Researcher: The target is a tail assembly protein, or possibly one domain of it, and the binder is a nanobody.

Target sequence: MTAETDDKVVVRMEDLRRLGYCSGGVRAFFARRNMDYGAFLRDGIGEDELRATGDGMALAAIEEARNGRK

Starting nanobody: QVQLQESGGGLVQPGGSLRLSCTASESISSFSYMGWYRQISGKERELVARIFISLDPPDYSDSVKGRFTITRDNTKNTVYLQMNSLKRGDTAVYYCNAELVRGGRIINIWGQGTQVTVSS

Co-folded model of the target and the binder:
């Protein structure tokens, strides 16, 4: 059974740049949580993993990826 | 194509324990999460537990908190679901589930399911 969840977003660095987040701060955020920054730059990060952090800036990033790419 | 192989289901009496295993066909260190859903007969599939690759705590449904524990062994590409204090209401097919992100796309993977039956 192969179900794609098209309603979930993948957050990429360009979404964070639109929010004004700096790359140094993003790298530090990933490092604090043992999240792979290199993989993020290559592939993006899914909203469920980012939401699990509970961080307000991460939640804003998900919303930007969902609504700001239009 | 990533595949998930479940094992450990079976028949158990109320109050008993089971351990489910799910092994991925490739390294799980790059997955977003792995976990377990279950389908109780006549109901929609529901989340039971999932464990993230990050340091964030596992996510559990309210109905299993305190009774079930999910753990991960990256060296074996395996996640385990320890199910204690089993109740008749836990009877379901348990599906291993994984999510990974490749090239900006979410890939969701499901196992075939393993039956857990709690009956006296």
């Amino acid at each position: 059974m192969t179900a794609e969840t098209d309603d979930k977003v993948v957050v990429r660095m360009e979404d964070l740049r639109r929010l004004g987040y700096c790359s140094g701060g993003v790298r530090a955020f990933f490092a604090r949580r043992n999240m792979d920054y290199g993989a993020f730059l290559r592939d993006g990060i899914g909203e469920d993993e980012l939401r699990a952090t509970g961080d307000g800036m991460a939640l804003a990033a998900i919303e930007e990826a969902r609504n700001g790419r239009k | 194509q990533v595949q998930l192989q479940e094992s450990g289901g079976g028949l158990v009496q109320p109050g008993g324990s089971l351990r489910l295993s799910c092994t991925a066909s490739e390294s799980i260190s790059s997955f977003s999460y792995m976990g377990w859903y279950r389908q109780i007969s006549g109901k929609e599939r529901e989340l039971v537990a999932r464990i993230f690759i990050s340091l964030d705590p596992p996510d559990y449904s309210d109905s299993v908190k305190g009774r079930f524990t999910i753990t991960r062994d990256n060296t074996k590409n395996t996640v385990y679901l320890q199910m204690n204090s089993l109740k008749r209401g836990d009877t379901a097919v348990y599906y291993c589930n994984a999510e990974l992100v490749r090239g900006g796309r979410i890939i969701n993977i499901w196992g075939q399911g393993t039956q857990v039956t709690v009956s006296s």

What is the site like?

Modeller: It spans helices and loops. Numbering each chain sequentially, without an antibody scheme, the nanobody's CDR1 and CDR2 loops meet a helical patch around target D48, E49 and A52, while CDR3 lies along target K8, V10 and D43. Every structure here, and every gain, loss or neutral result, is computed rather than measured.

Researcher: What does G103T+G104Y do? Both CDR3 glycines hydrogen-bond to target D43 through their backbones.

Modeller: The variant ranks better and becomes the baseline. Both bonds persist, while Y104 rests against target V10, R12, R42, D43 and G44 and hydrogen-bonds to the backbone of L41. The ring probably helps by covering surface that glycine leaves bare, though T103 may contribute too.

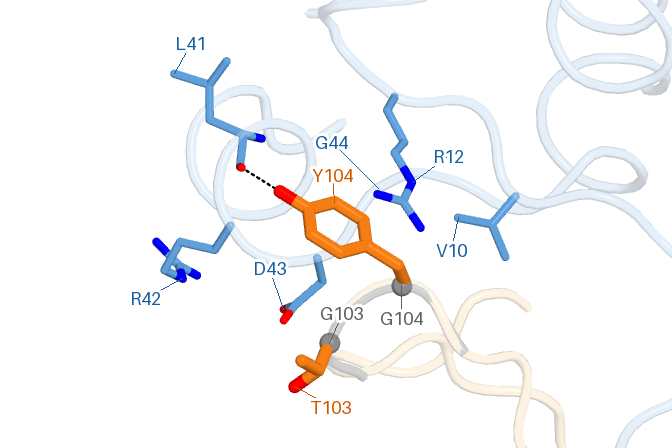
G103T+G104Y beside target V10, R12 and L41 to G44, with old side chains gray, new ones orange and target residues blue. Each close-up shows one of several predicted models, with close polar atoms joined by dashes; the description keeps to bonds found in a majority of the models.

Researcher: And R50K+E99M? Binder R50 forms a salt bridge with target D48 and sits near K8, while binder E99 does the reverse.

Modeller: The calculation strongly disfavors it, so the baseline stays. No reliable binding arrangement emerges. Lysine has less reach than arginine and methionine is uncharged, so either could upset this cluster of charges.

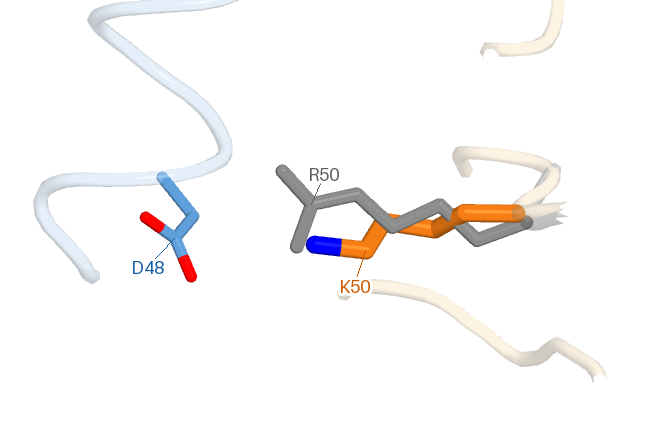
R50K near target D48, overlaid on the baseline's pose.

Researcher: What about F31L+Y33F in CDR1? F31 has no consistent contact, while Y33 hydrogen-bonds to target K8 and leans on D48.

Modeller: This is computed to be favorable, and both changes join the baseline. L31 has no regular partner either, and F33, lacking the hydroxyl, only grazes target D48. The contacts don't explain the gain.

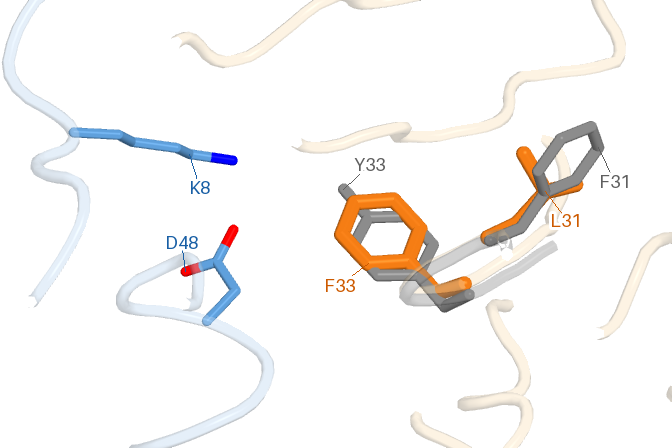
F31L+Y33F with target K8 and D48.

Researcher: How does R50S+Y104R fare? R50 pairs with target D48, and Y104 covers the patch around target V10 and R12.

Modeller: It ranks far worse than the baseline, and the nanobody's placement becomes uncertain. Serine cannot keep the salt bridge, and an arginine at 104 might be repelled by target R12 and R42.

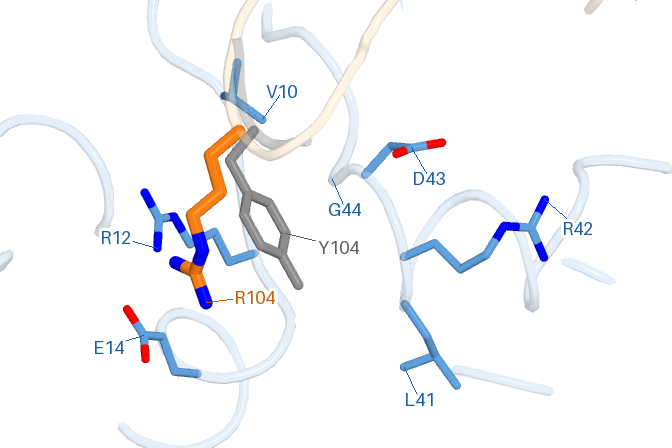
Y104R superimposed on the baseline's pose, near target V10, R12, R42 and D43.

Researcher: Take S54Q+N108W. Binder S54 brushes target R33 to M35 and E49, while N108 hydrogen-bonds to target T5 and, backbone to backbone, to A3.

Modeller: That underperforms in silico and is dropped. Q54 hydrogen-bonds to the backbone of target D36. W108 keeps the A3 bond but merely rests on T5, and binder Y104 loses touch with target R42. Those losses may outweigh the added contacts.

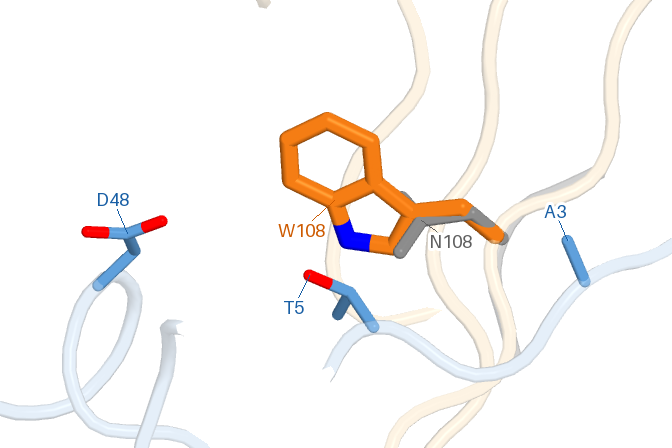
N108W with target A3, T5 and D48.

Researcher: What happens with S32Y+E99N? S32 hydrogen-bonds to target E49, and E99 lies near the similarly charged target D48.

Modeller: It is far inferior by the score, with no dependable pose. Removing a like charge sounds helpful, but tyrosine may be too bulky where serine meets E49, or E99 may help balance the nearby positive charges.

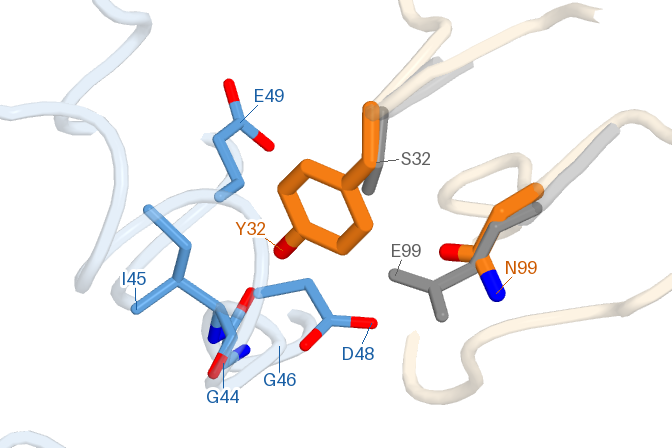
S32Y+E99N laid over the baseline's pose, with target G44 to G46, D48 and E49.

Researcher: And F52I+S54G in CDR2? F52 lies against target D48, E49 and A52, and S54 makes glancing contacts around target M35.

Modeller: The pair is computed to be highly unfavorable, and the complex is poorly defined. Branched isoleucine may be a poor substitute for a flat ring against the helix, and glycine may loosen the loop.

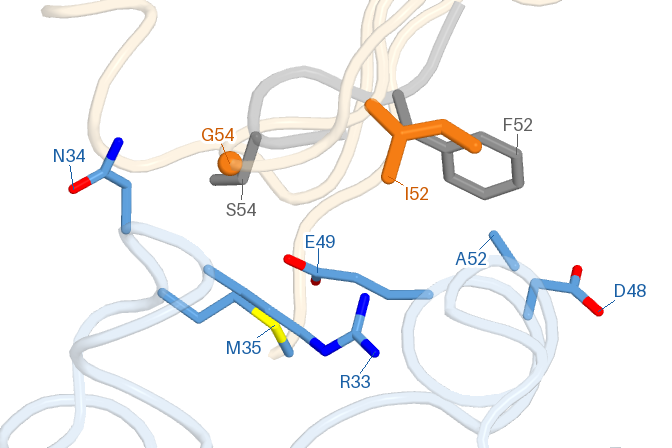
F52I+S54G with target R33 to M35, D48, E49 and A52.

Researcher: What of Y104G+I106L? Y104 spreads over target V10, R12 and R42 to G44, while I106 sits on target K8 and V10.

Modeller: It ranks worse. L106 touches the same residues as isoleucine, but G104 retains only the backbone bond to target D43. The missing ring is the likelier cause, although the two changes aren't separated.

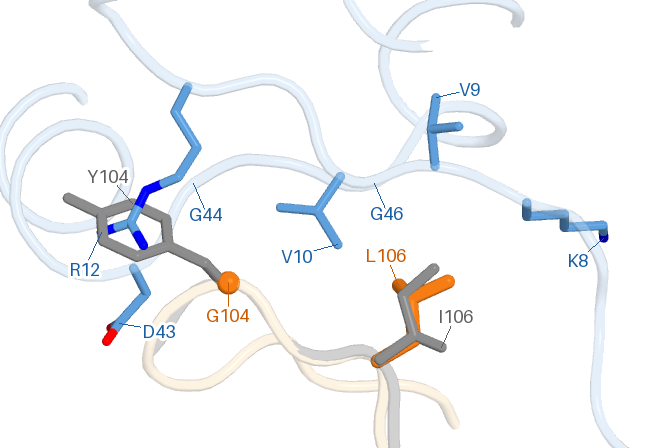
Y104G+I106L with target K8, V10, R12, D43 and G44.

Researcher: Consider L55W+Y104D. L55 contacts target E49, A52 and T53, and Y104 rests on the patch that includes target D43.

Modeller: This underperforms badly in silico and yields no trustworthy arrangement. Tryptophan may crowd the helical surface, while aspartate gives up the ring and brings a negative charge near D43.

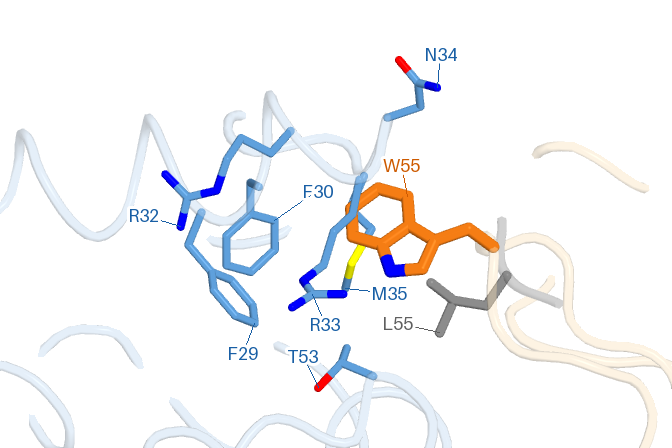
L55W placed on the baseline's pose, near target F30, R33, M35 and T53.

Researcher: How about Y104H+R105L? Besides its packing, Y104 hydrogen-bonds to target L41, whereas R105 just skims target V10.

Modeller: The calculation disfavors it heavily. H104 keeps target R12 and D43 but loses V10, L41, R42 and G44, and L105 still skims V10. The smaller, more polar ring probably covers the patch less well. Since the variant with glycine at 104 suffers less, losing R105 may also matter.

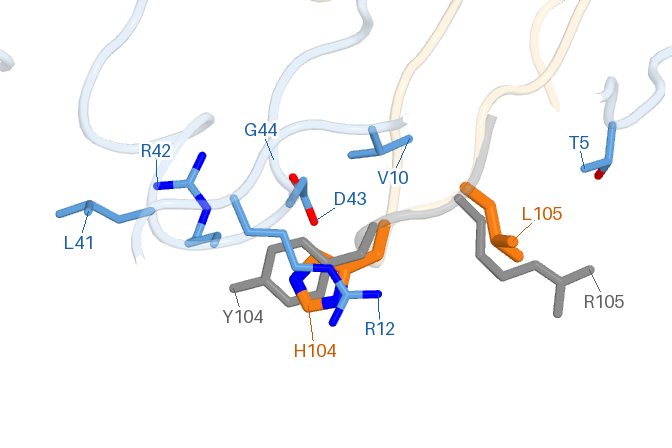
Y104H+R105L with target V10, R12 and L41 to G44.

Researcher: What does S54R+R102H do? Both old residues make only light contact, S54 around target M35 and E49, and R102 with target D43.

Modeller: It outperforms the baseline in silico and takes its place. R54 forms a salt bridge with target E49, and H102 remains at the fringe of D43. The new charge pair might help, but the gain could equally come from position 102.

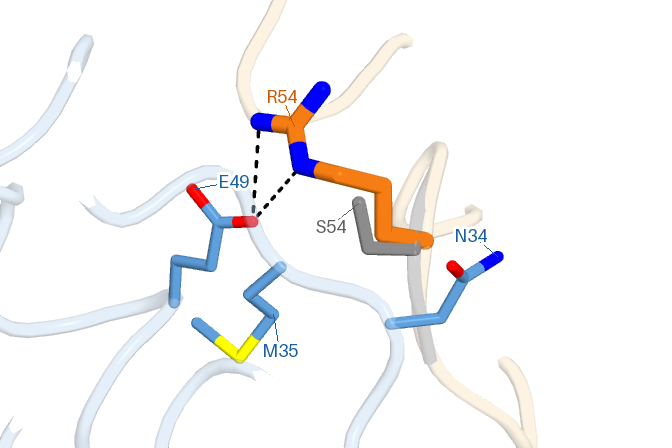
S54R with target N34, M35 and E49.

Researcher: And R105E+I106T? R105 grazes target V10, and I106 presses against target K8 and V10.

Modeller: That ranks much worse, and the nanobody has no settled position. Threonine offers less nonpolar surface to the valine and the lysine's carbon chain, and reversing the charge at 105 may be costly near an already acidic site.

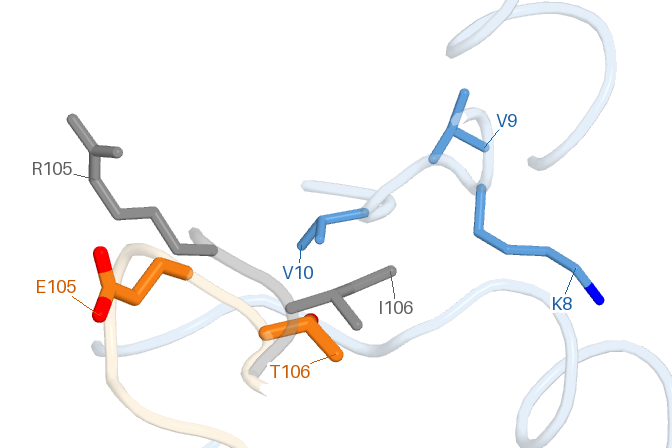
R105E+I106T overlaid on the baseline's pose, with target K8, V9 and V10.

Researcher: What about R50D+E99W? Both old residues lie by target D48, R50 with the opposite charge and E99 with the same.

Modeller: By the score it is greatly inferior, and no contacts can be read with confidence. Aspartate would turn attraction to D48 into repulsion, and tryptophan may not fit beside it.

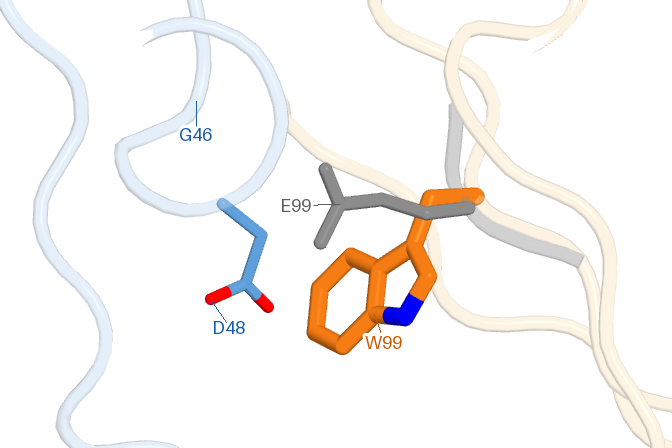
E99W superimposed on the baseline's pose, with target G46 and D48.

Researcher: Then R50T+F52L? R50 has its salt bridge to target D48, and F52 covers target D48, E49 and A52.

Modeller: It is strongly disfavored by the calculation, with no clear docking arrangement. Threonine is short and neutral, and leucine lacks the aromatic face, so both plausibly weaken contact with the same stretch of helix.

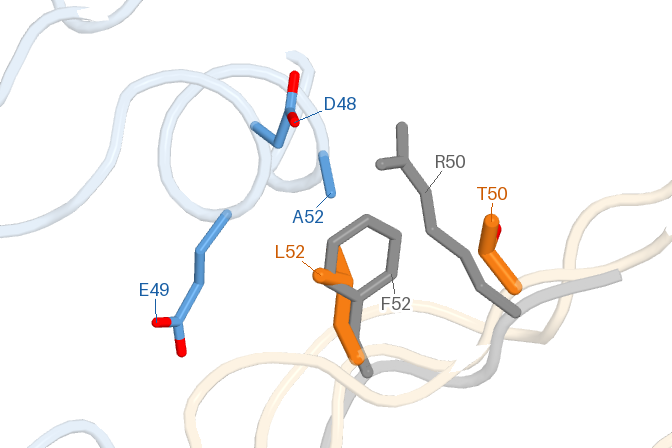
R50T+F52L laid over the baseline's pose, with target D48, E49 and A52.

Researcher: How does R54S+P57V fare? R54 is salt-bridged to target E49, and P57 has no lasting contact with the target.

Modeller: The calculation favors it, making it the new baseline. The restored S54 nestles against target M35, and binder L55 trades target E49 for R33 and M35. V57 has no consistent contact, so replacing proline may act by letting CDR2 settle differently. The salt bridge at 54 appears dispensable, at least alongside V57.

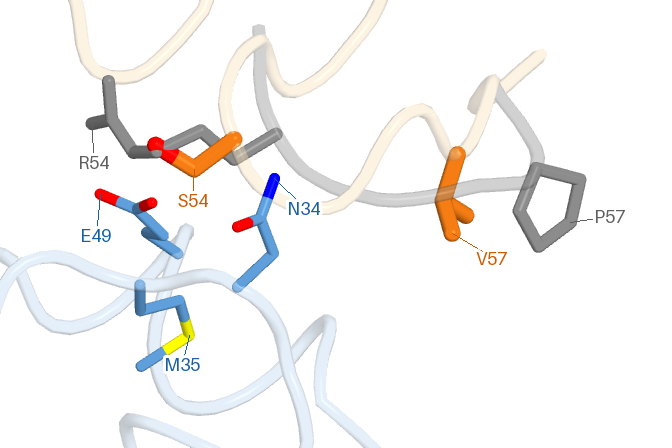
R54S+P57V with target N34, M35 and E49.

Researcher: What happens with R50Y+I106Y? R50 pairs with target D48, and I106 lies on target K8 and V10.

Modeller: The variant ranks far worse, and its pose is unreliable. Tyrosine at 50 removes the positive charge, and at 106 it may be too large for a spot that accommodates isoleucine or leucine.

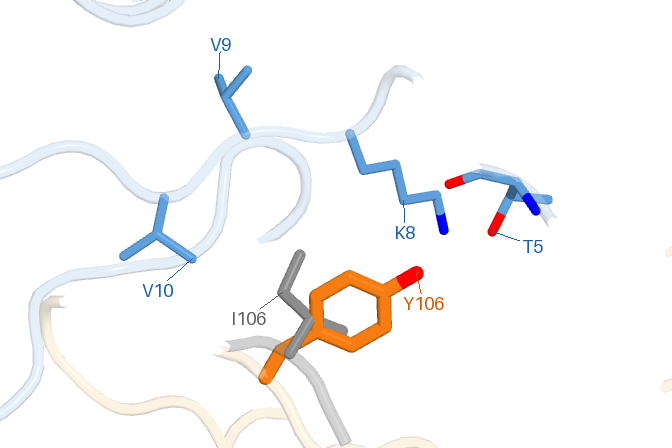
I106Y placed on the baseline's pose, with target T5 and K8 to V10.

Researcher: And S32A+F52D? S32 hydrogen-bonds to target E49, and F52 sits across target D48, E49 and A52.

Modeller: This is computed to be very unfavorable, leaving no convincing complex. Alanine lacks the hydroxyl, and aspartate would set a negative charge against two acidic residues while giving up the ring's packing. Either could account for it.

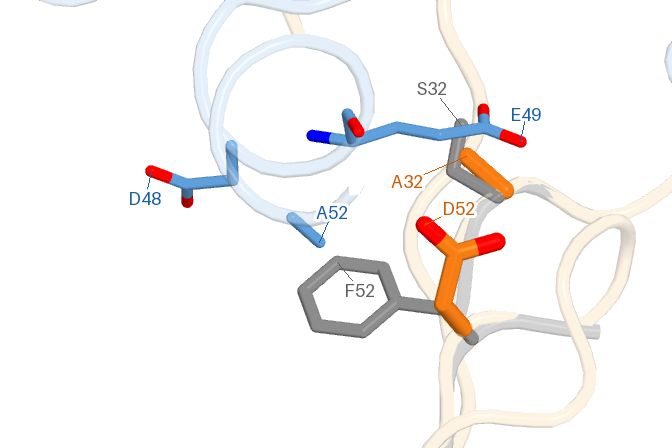
S32A+F52D overlaid on the baseline's pose, with target D48, E49 and A52.

Researcher: What about L55I+Y104F? L55 touches target R33, M35, A52 and T53, and Y104 combines ring packing with a hydrogen bond to target L41.

Modeller: It ranks about level with the baseline, which is retained. I55 keeps only target M35 and A52. F104 preserves the packing and the backbone bond to D43 but loses the L41 bond, suggesting that the ring matters more than its hydroxyl.

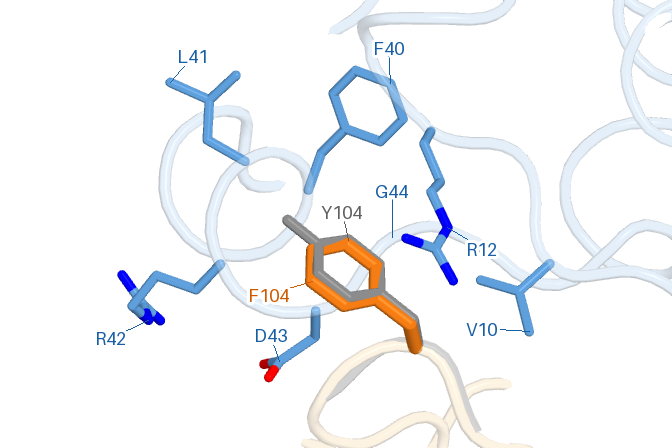
Y104F with target V10, R12 and F40 to G44.

Researcher: Which design is best overall?

Modeller: The one carrying F31L+Y33F+P57V+R102H+G103T+G104Y. It ranks far better than the start, and its interface is predicted with confidence.

Its sequence: QVQLQESGGGLVQPGGSLRLSCTASESISSLSFMGWYRQISGKERELVARIFISLDVPDYSDSVKGRFTITRDNTKNTVYLQMNSLKRGDTAVYYCNAELVHTYRIINIWGQGTQVTVSS

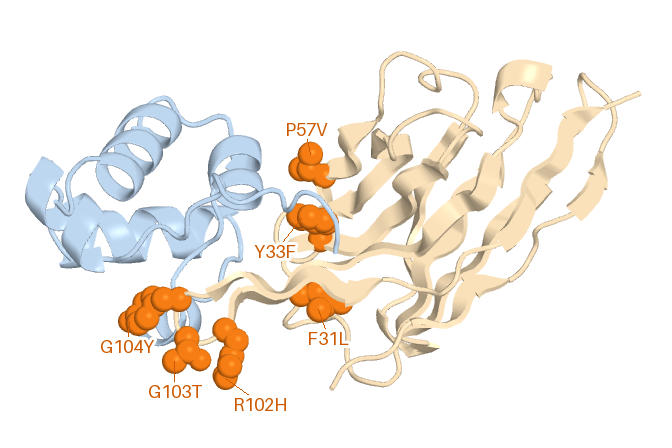
The whole final complex, with the target pale blue, the binder pale orange and side chains that differ from the start as orange spheres.

Researcher: So what does this target want from a binder?

Modeller: The predictions favor two contact regions, though the changes come in pairs, so individual roles are inferred. On the acidic helix, they favor binder arginine at 50 paired with target D48, phenylalanine at 52 across D48, E49 and A52, and serine at 32 hydrogen-bonding to E49. An aliphatic residue at 55 covers target M35 and A52, with serine at 54 and valine at 57 nearby.

On the target's loops, they favor backbone bonds from binder 103 and 104 to D43, tyrosine or phenylalanine at 104 over V10 and R12, and isoleucine at 106 against K8 and V10.

They disfavor variants that replace binder R50, F52, S32, E99 or R105, put glycine, histidine or a charged residue at 104, or make 106 polar or bulky. Acidic side chains at 50 or 52, facing target D48 and E49, are expected to be especially poor choices.